The starting design is a 112-residue nanobody that sits across helices and a neighbouring loop of its target, a HEAT repeat-containing protein from Micrococcaceae.

Target: MESAVRRYGADEVVDWAAGLLAGADPDDAGPDDAGLDGAGKNGVRDIRLLGGSPGWHAYWFRVWGARALLYVWDTTAAPAVVAGLSDDHWRVREMCAKVCRLRDLPEAADELVKLMADGTERVRIAAAKAIGDTCEADAAGPLLAGEFGSLREAAAAAQALDRMEQRLDRRLR

Starting nanobody: EVQLVESGGGLVQAGGSLRLSCVASGITDDLTYMAWYRQPPGNERDWVATIVVRSTFYADSVKGRFTVSRDNAKNTLYLQMNSLEPEDTATYYCWDVVRRIWGQGTLVTVSS

Every structure and every verdict on binding here is a computer prediction, untested by experiment. Numbering runs sequentially along each chain, rather than by an antibody scheme.

In the binder's CDR1, Y33 rests on target A18, P79 and A80. CDR2 meets the helix carrying target D15 and also touches T76, while CDR3 reaches target A22, P79, S86 and D88. Binder framework residues W47 and D60 lie against the target loop spanning A24 to D28. Each mutant carries substitutions in the best binder so far, called the template, and is compared with it.

## Mutant 1

Q: Binder V53 touches target T76, R54 forms a salt bridge with target D15, and F57 lies on target W16, G19 and A24. So if I introduce V53P, R54K and F57L, does predicted binding go down?

A: No, it goes up, and this becomes the template. P53 keeps T76, K54 pairs with target D11 instead, and L57 rests on G19. Proline may steady CDR2, but no single substitution can take the credit.

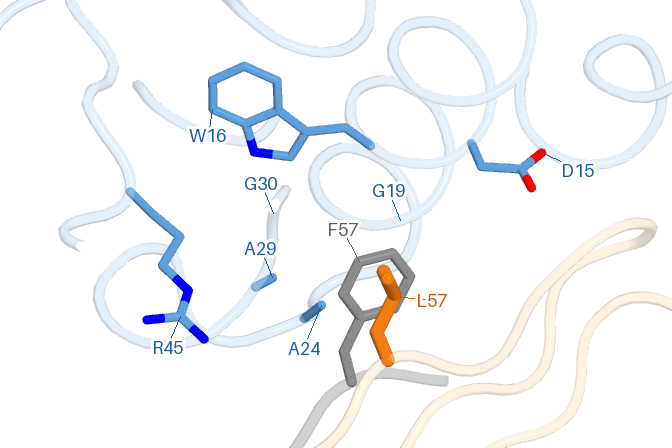
F57L near target W16, G19 and A24, with the old side chain gray, the new one orange and target residues blue. The close-ups each come from a single predicted structure, whose polar contacts are dashed; the discussion ignores those that don't recur across predictions.

## Mutant 2

Q: Binder T50 and Y58 graze target A24 and D28 respectively, while S55 hydrogen-bonds to target D15. True or false: T50Y, S55G and Y58F would cost the binder some predicted binding.

A: True, a great deal, and no reliable pose emerges. Tyrosine may be too large at 50, and glycine removes a hydrogen-bonding hydroxyl, though their effects cannot be separated.

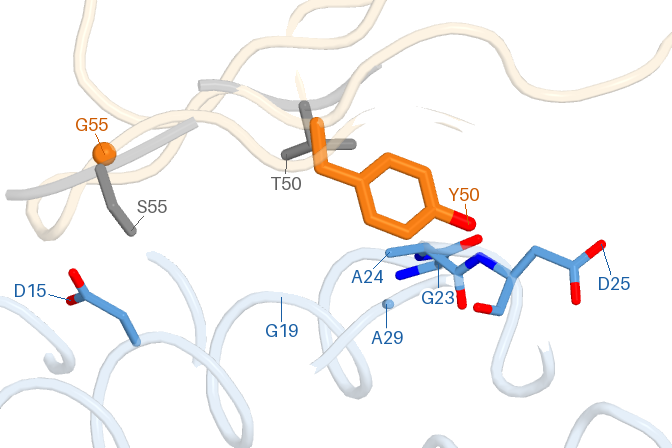
T50Y and S55G, overlaid on the template's pose, near target D15 and A24.

## Mutant 3

Q: Binder Y33 covers target A18, P79 and A80, L57 touches target G19, and R100 meets target S86 and D88. May I ask whether the Y33R, L57I, R100G mutant is predicted to bind less or more avidly than the template?

A: Far less avidly, with no trustworthy placement. A charge replaces a ring on a nonpolar patch, and the salt bridge to D88 becomes impossible; either could matter.

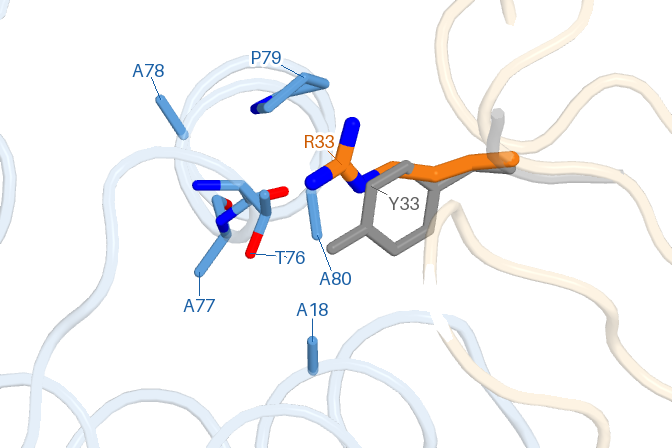
Y33R, overlaid on the template's pose, near target A18, P79 and A80.

## Mutant 4

Q: Binder P53 sits against target T76. If I introduce P53I alone, does predicted binding fall?

A: Yes, it drops. I53 still touches T76, and its backbone hydrogen-bonds to target D15. Binder V52 gains target A18 and G19, while L57 loses G19. The added contacts do not explain the decline; perhaps proline's ring holds CDR2 in a more suitable shape.

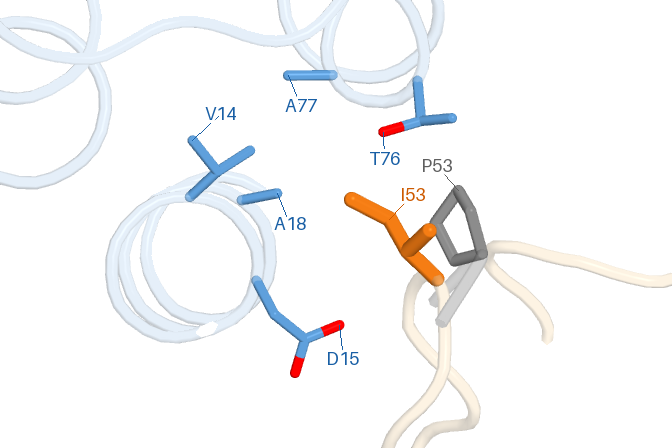
P53I beside target D15 and T76.

## Mutant 5

Q: Binder T50 brushes target A24, and L57 leans on target G19. True or false: T50A with L57I would weaken modelled binding.

A: True, severely, and the binder's position becomes uncertain. Such modest contacts hardly explain it. T50 might support the binder's own structure, but the pair does not tell us which substitution is responsible.

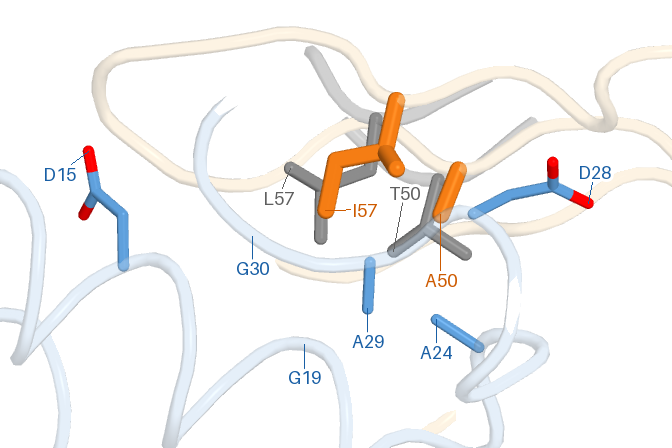
L57I and T50A near target G19 and A24.

## Mutant 6

Q: Binder Y33 hydrogen-bonds to the backbone of target T76, P53 touches that same residue, and Y58 skims target D28. Would you expect Y33P, P53N and Y58V to bind less or more avidly than the template?

A: Far less avidly, by prediction, without a dependable pose. Proline offers neither tyrosine's broad ring nor its hydroxyl, and moving proline from 53 to 33 may reshape both loops.

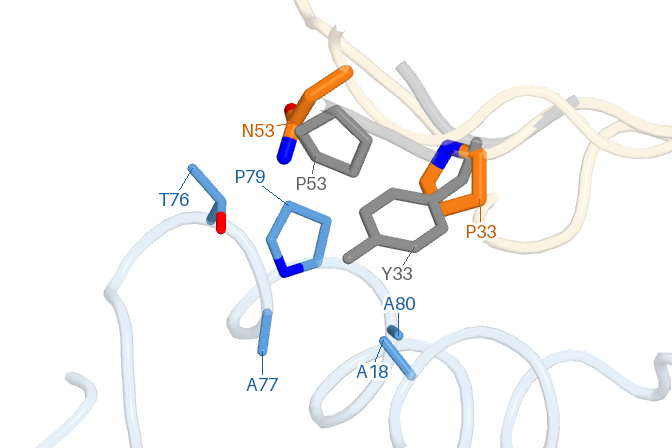
Y33P and P53N, overlaid on the template's pose, near target T76 and P79.

## Mutant 7

Q: Binder V52, P53 and L57 rest on target D15, T76 and G19 respectively. So if I introduce V52S, P53R and L57F, does computed binding go down?

A: Yes, steeply, and no convincing complex forms. The starting design accommodated F57, so suspicion leans toward the polar replacements at 52 and 53, although neither is isolated.

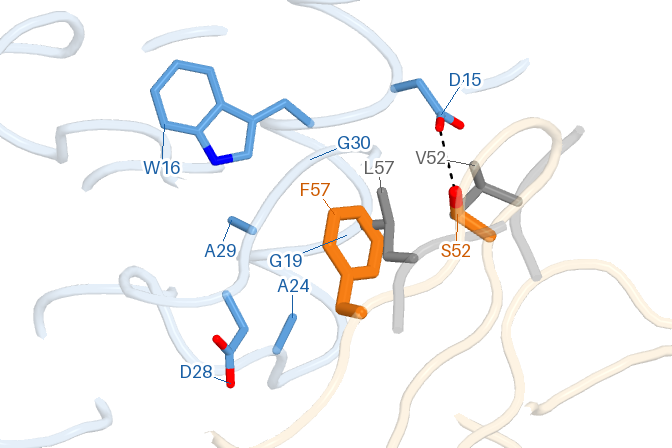
L57F and V52S near target D15, W16 and G19.

## Mutant 8

Q: Binder Y58 makes only glancing contact with target D28. True or false: Y58N would cost some predicted binding.

A: False; predicted binding is retained at about the same level, and the template stays. N58 has no lasting target contact. Binder L57 gains target A24, while binder D60 loses both a backbone hydrogen bond and a like-charge encounter with D28. These shifts may offset each other, and the ring at 58 seems dispensable.

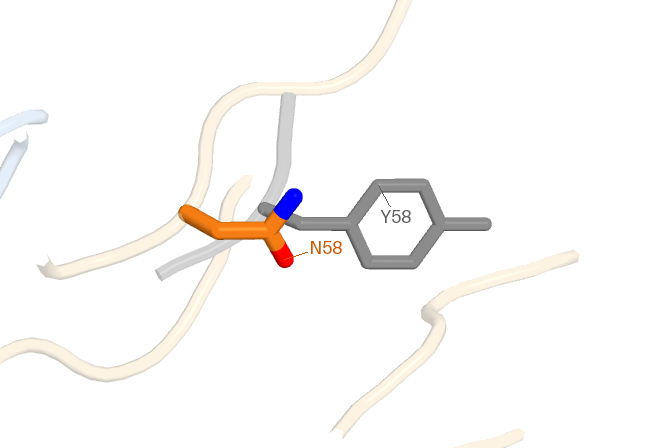
Y58N, with no target residue close enough to be drawn.

## Mutant 9

Q: Binder K54 forms a salt bridge with target D11. Can you tell me whether K54Q is predicted to bind less or more avidly than the template?

A: Less avidly. Q54 merely grazes target D15, and binder D60 comes away from target D28. Glutamine is long and polar but uncharged, which suggests that this acidic corner wants a positive charge.

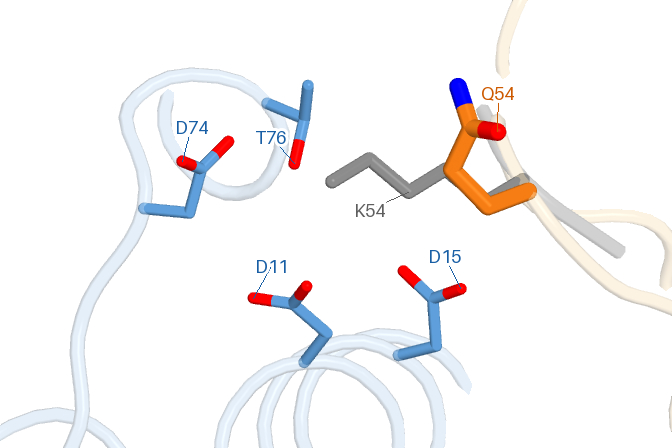
K54Q near target D11, D15 and D74.

## Mutant 10

Q: Binder V52 lies against target D15. If I introduce V52W, does modelled binding go down?

A: Yes, it plunges, leaving no reliable pose. This substitution stands alone, so the loss belongs to it. Valine sits close to the target helix, where there is probably no room for tryptophan's double ring.

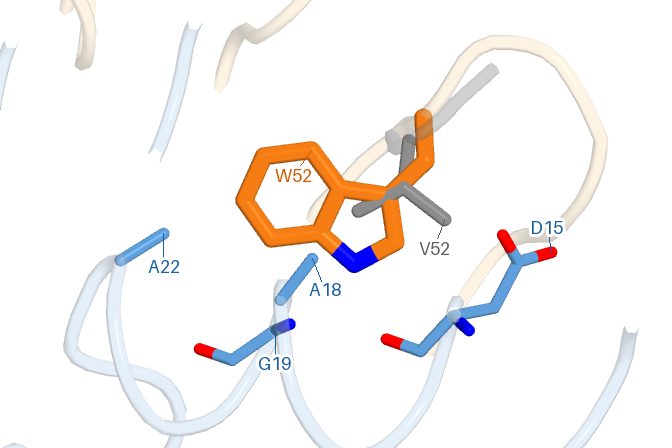
V52W, overlaid on the template's pose, near target D15, A18 and G19.

## Mutant 11

Q: Binder Y33 spreads over target A18, P79 and A80, and P53 touches target T76. True or false: Y33N with P53S would reduce predicted binding.

A: True, greatly, and the binder cannot be placed with confidence. Small polar side chains would presumably cover this largely nonpolar surface poorly, but the blame cannot be divided.

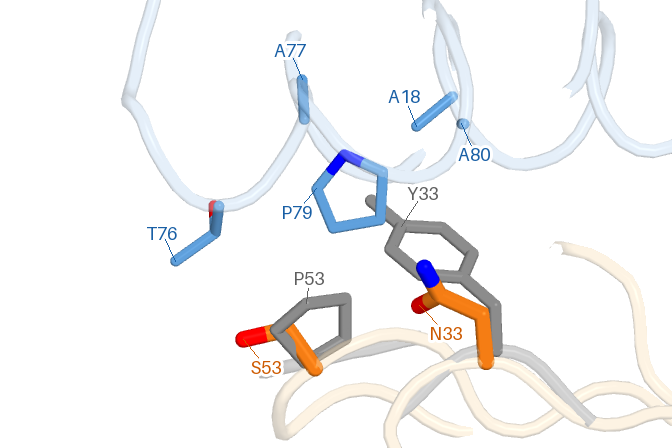
Y33N and P53S, overlaid on the template's pose, near target T76, P79 and A80.

## Mutant 12

Q: Binder L57 touches target G19, while R100 lies on target S86 and pairs with D88. Is the L57Q, R100Y mutant expected to bind less or more avidly than the template?

A: Far less avidly, in the model, despite new hydrogen bonds. Q57 bonds to the backbone of target D15; Y100 bonds to those of target A83 and D87 and rests on A83 and S86. These apparently cannot repay the lost nonpolar contact at 57, the lost charge at 100, or both.

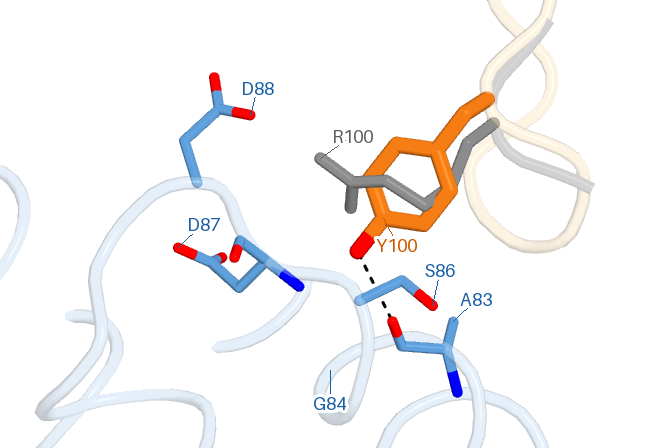
R100Y beside target A83, S86, D87 and D88.

## Mutant 13

Q: Binder T50 grazes target A24, V97 sits on target A22, and R100 meets target S86 and D88. So if I introduce T50N, V97L and R100K, does predicted binding drop?

A: Yes, sharply, with no settled pose. The charge at 100 survives and the size changes are modest, so the contacts offer no clear explanation.

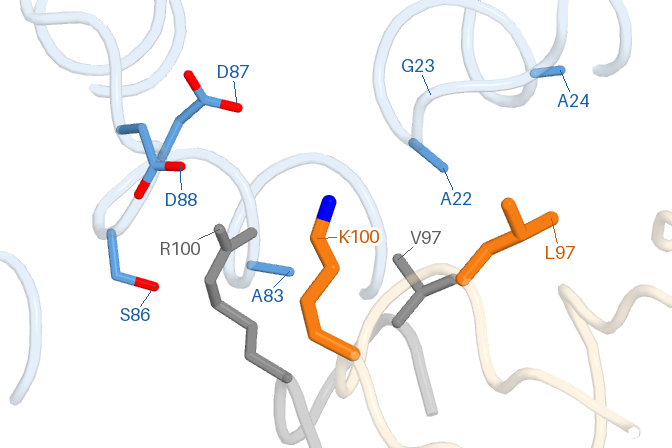
R100K and V97L near target A22, S86 and D88.

## Mutant 14

Q: Binder P53 touches target T76, and L57 touches target G19. True or false: P53T with L57R would cost predicted binding.

A: True, much of it, and the pose is uncertain. Arginine may suit the nonpolar spot over G19 badly, and losing proline may loosen CDR2.

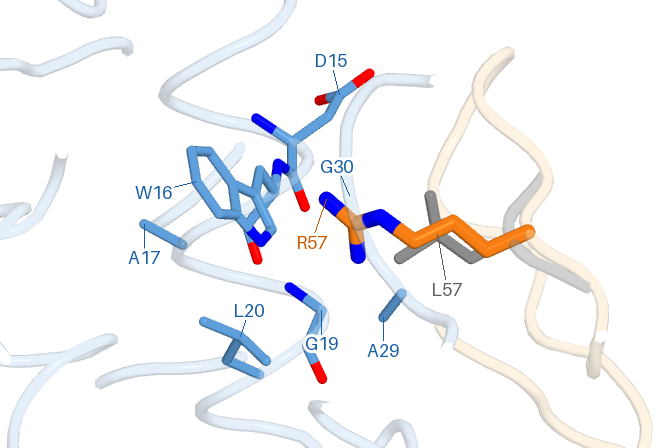
L57R, overlaid on the template's pose, near target W16 and G19.

## Mutant 15

Q: Binder Y33 covers target A18, P79 and A80 and bonds to the backbone of T76. May I ask whether Y33R alone is predicted to bind less or more avidly than the template?

A: Far less avidly, with no credible placement. Y33R is thus enough by itself for a loss like that of mutant 3. Alanine and proline offer a charge no partner, whereas tyrosine supplies both a flat surface and a hydroxyl, which probably explains the preference.

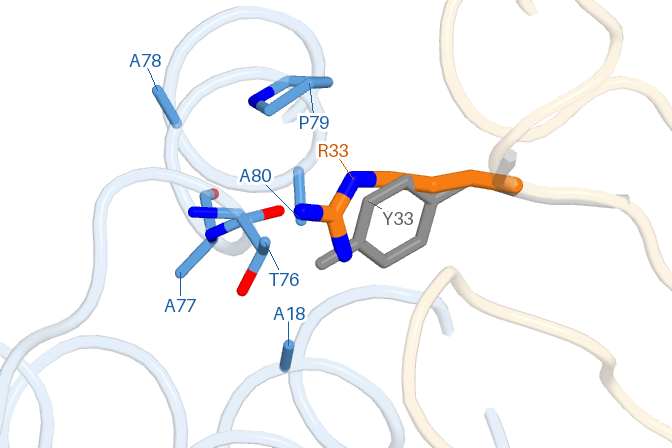
Y33R, overlaid on the template's pose, near target A18, T76 and P79.

## Mutant 16

Q: Binder K54 pairs with target D11, and R100 touches target S86 and pairs with D88. If I introduce K54R and R100K, does computed binding go down?

A: No, it rises, and this becomes the template. R54 forms salt bridges with target D11, D15 and D74. K100 keeps S86 and trades the D88 bridge for a hydrogen bond to the backbone of target A83. Arginine's broad charged tip plausibly suits the aspartate cluster, though the two substitutions share the result.

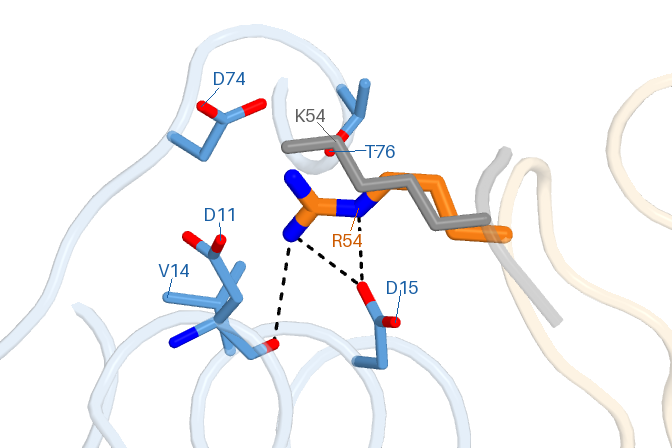
K54R among target D11, D15 and D74.

## Mutant 17

Q: Binder T50 lightly brushes target G19, A22 and A24, and V97 rests on A22. True or false: T50S with V97F would lower predicted binding.

A: False; it stays about level, and the template is unchanged. S50 grazes A24, while F97 spreads over target L21, A22, A80 and A83. Binder K100 slips off target S86, and R54 no longer lies against target D74. There seems to be room for a ring at 97, but gains and losses may cancel.

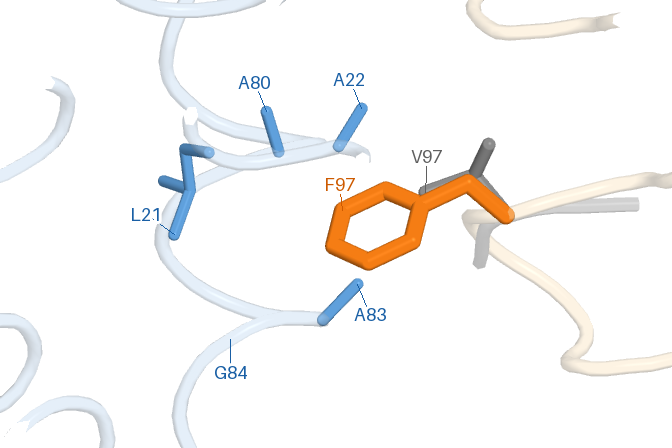
V97F near target L21, A22, A80 and A83.

## Mutant 18

Q: Binder L57 lies on target G19 and A24. Would you expect L57I alone to bind less or more avidly than the template?

A: More avidly, by prediction, so it is kept. I57 adds target W16 and R45, binder W47 gains target D28 and A29, and binder T50 settles onto A24. Isoleucine's branch near the backbone probably fits this surface more snugly. The losses in mutants 3 and 5 therefore likely came from the accompanying substitutions or the earlier template.

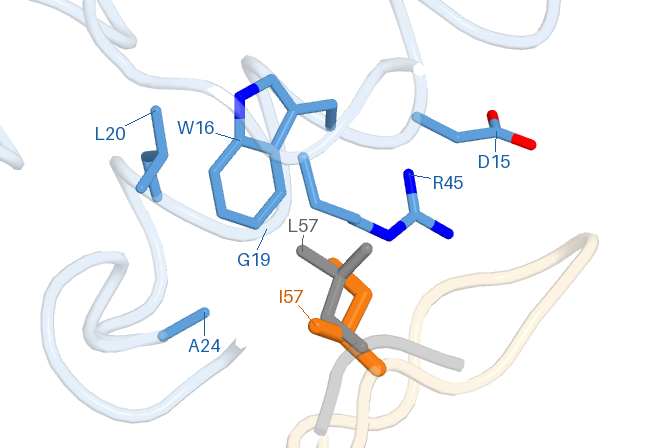
L57I near target W16, G19, A24 and R45.

## What this target wants

The best design is mutant 18, which differs from the start by V53P, F57I and R100K, with arginine restored at 54. Its modelled interface is confident, and it is predicted to bind far better than the starting nanobody.

Final nanobody: EVQLVESGGGLVQAGGSLRLSCVASGITDDLTYMAWYRQPPGNERDWVATIVPRSTIYADSVKGRFTVSRDNAKNTLYLQMNSLEPEDTATYYCWDVVRKIWGQGTLVTVSS

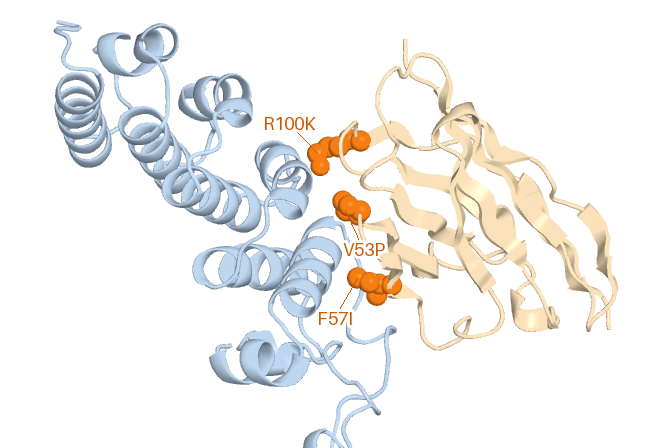
The whole final complex, with the target pale blue, the binder pale orange and side chains that differ from the start as orange spheres.

The predictions favor tyrosine at binder position 33, covering target A18, P79 and A80 and bonding to the backbone of T76. In CDR2 they favor a compact valine at 52, proline at 53 against target T76, a positive charge at 54, probably best as arginine, among target D11, D15 and D74, and isoleucine at 57 over target W16, G19 and A24.

Around this core, binder W47 and a small T50 meet the target loop at A24, nonpolar V97 covers target A22, and K100 sits by target A83 and S86, although lysine's own contribution was never isolated. Position 58 tolerates asparagine, and 97 tolerates phenylalanine alongside T50S.

The predictions argue against arginine at 33, tryptophan at 52, isoleucine at 53 and a neutral glutamine at 54. Polar side chains at 57 and uncharged ones at 100 also look unpromising, though these were tried only in combinations.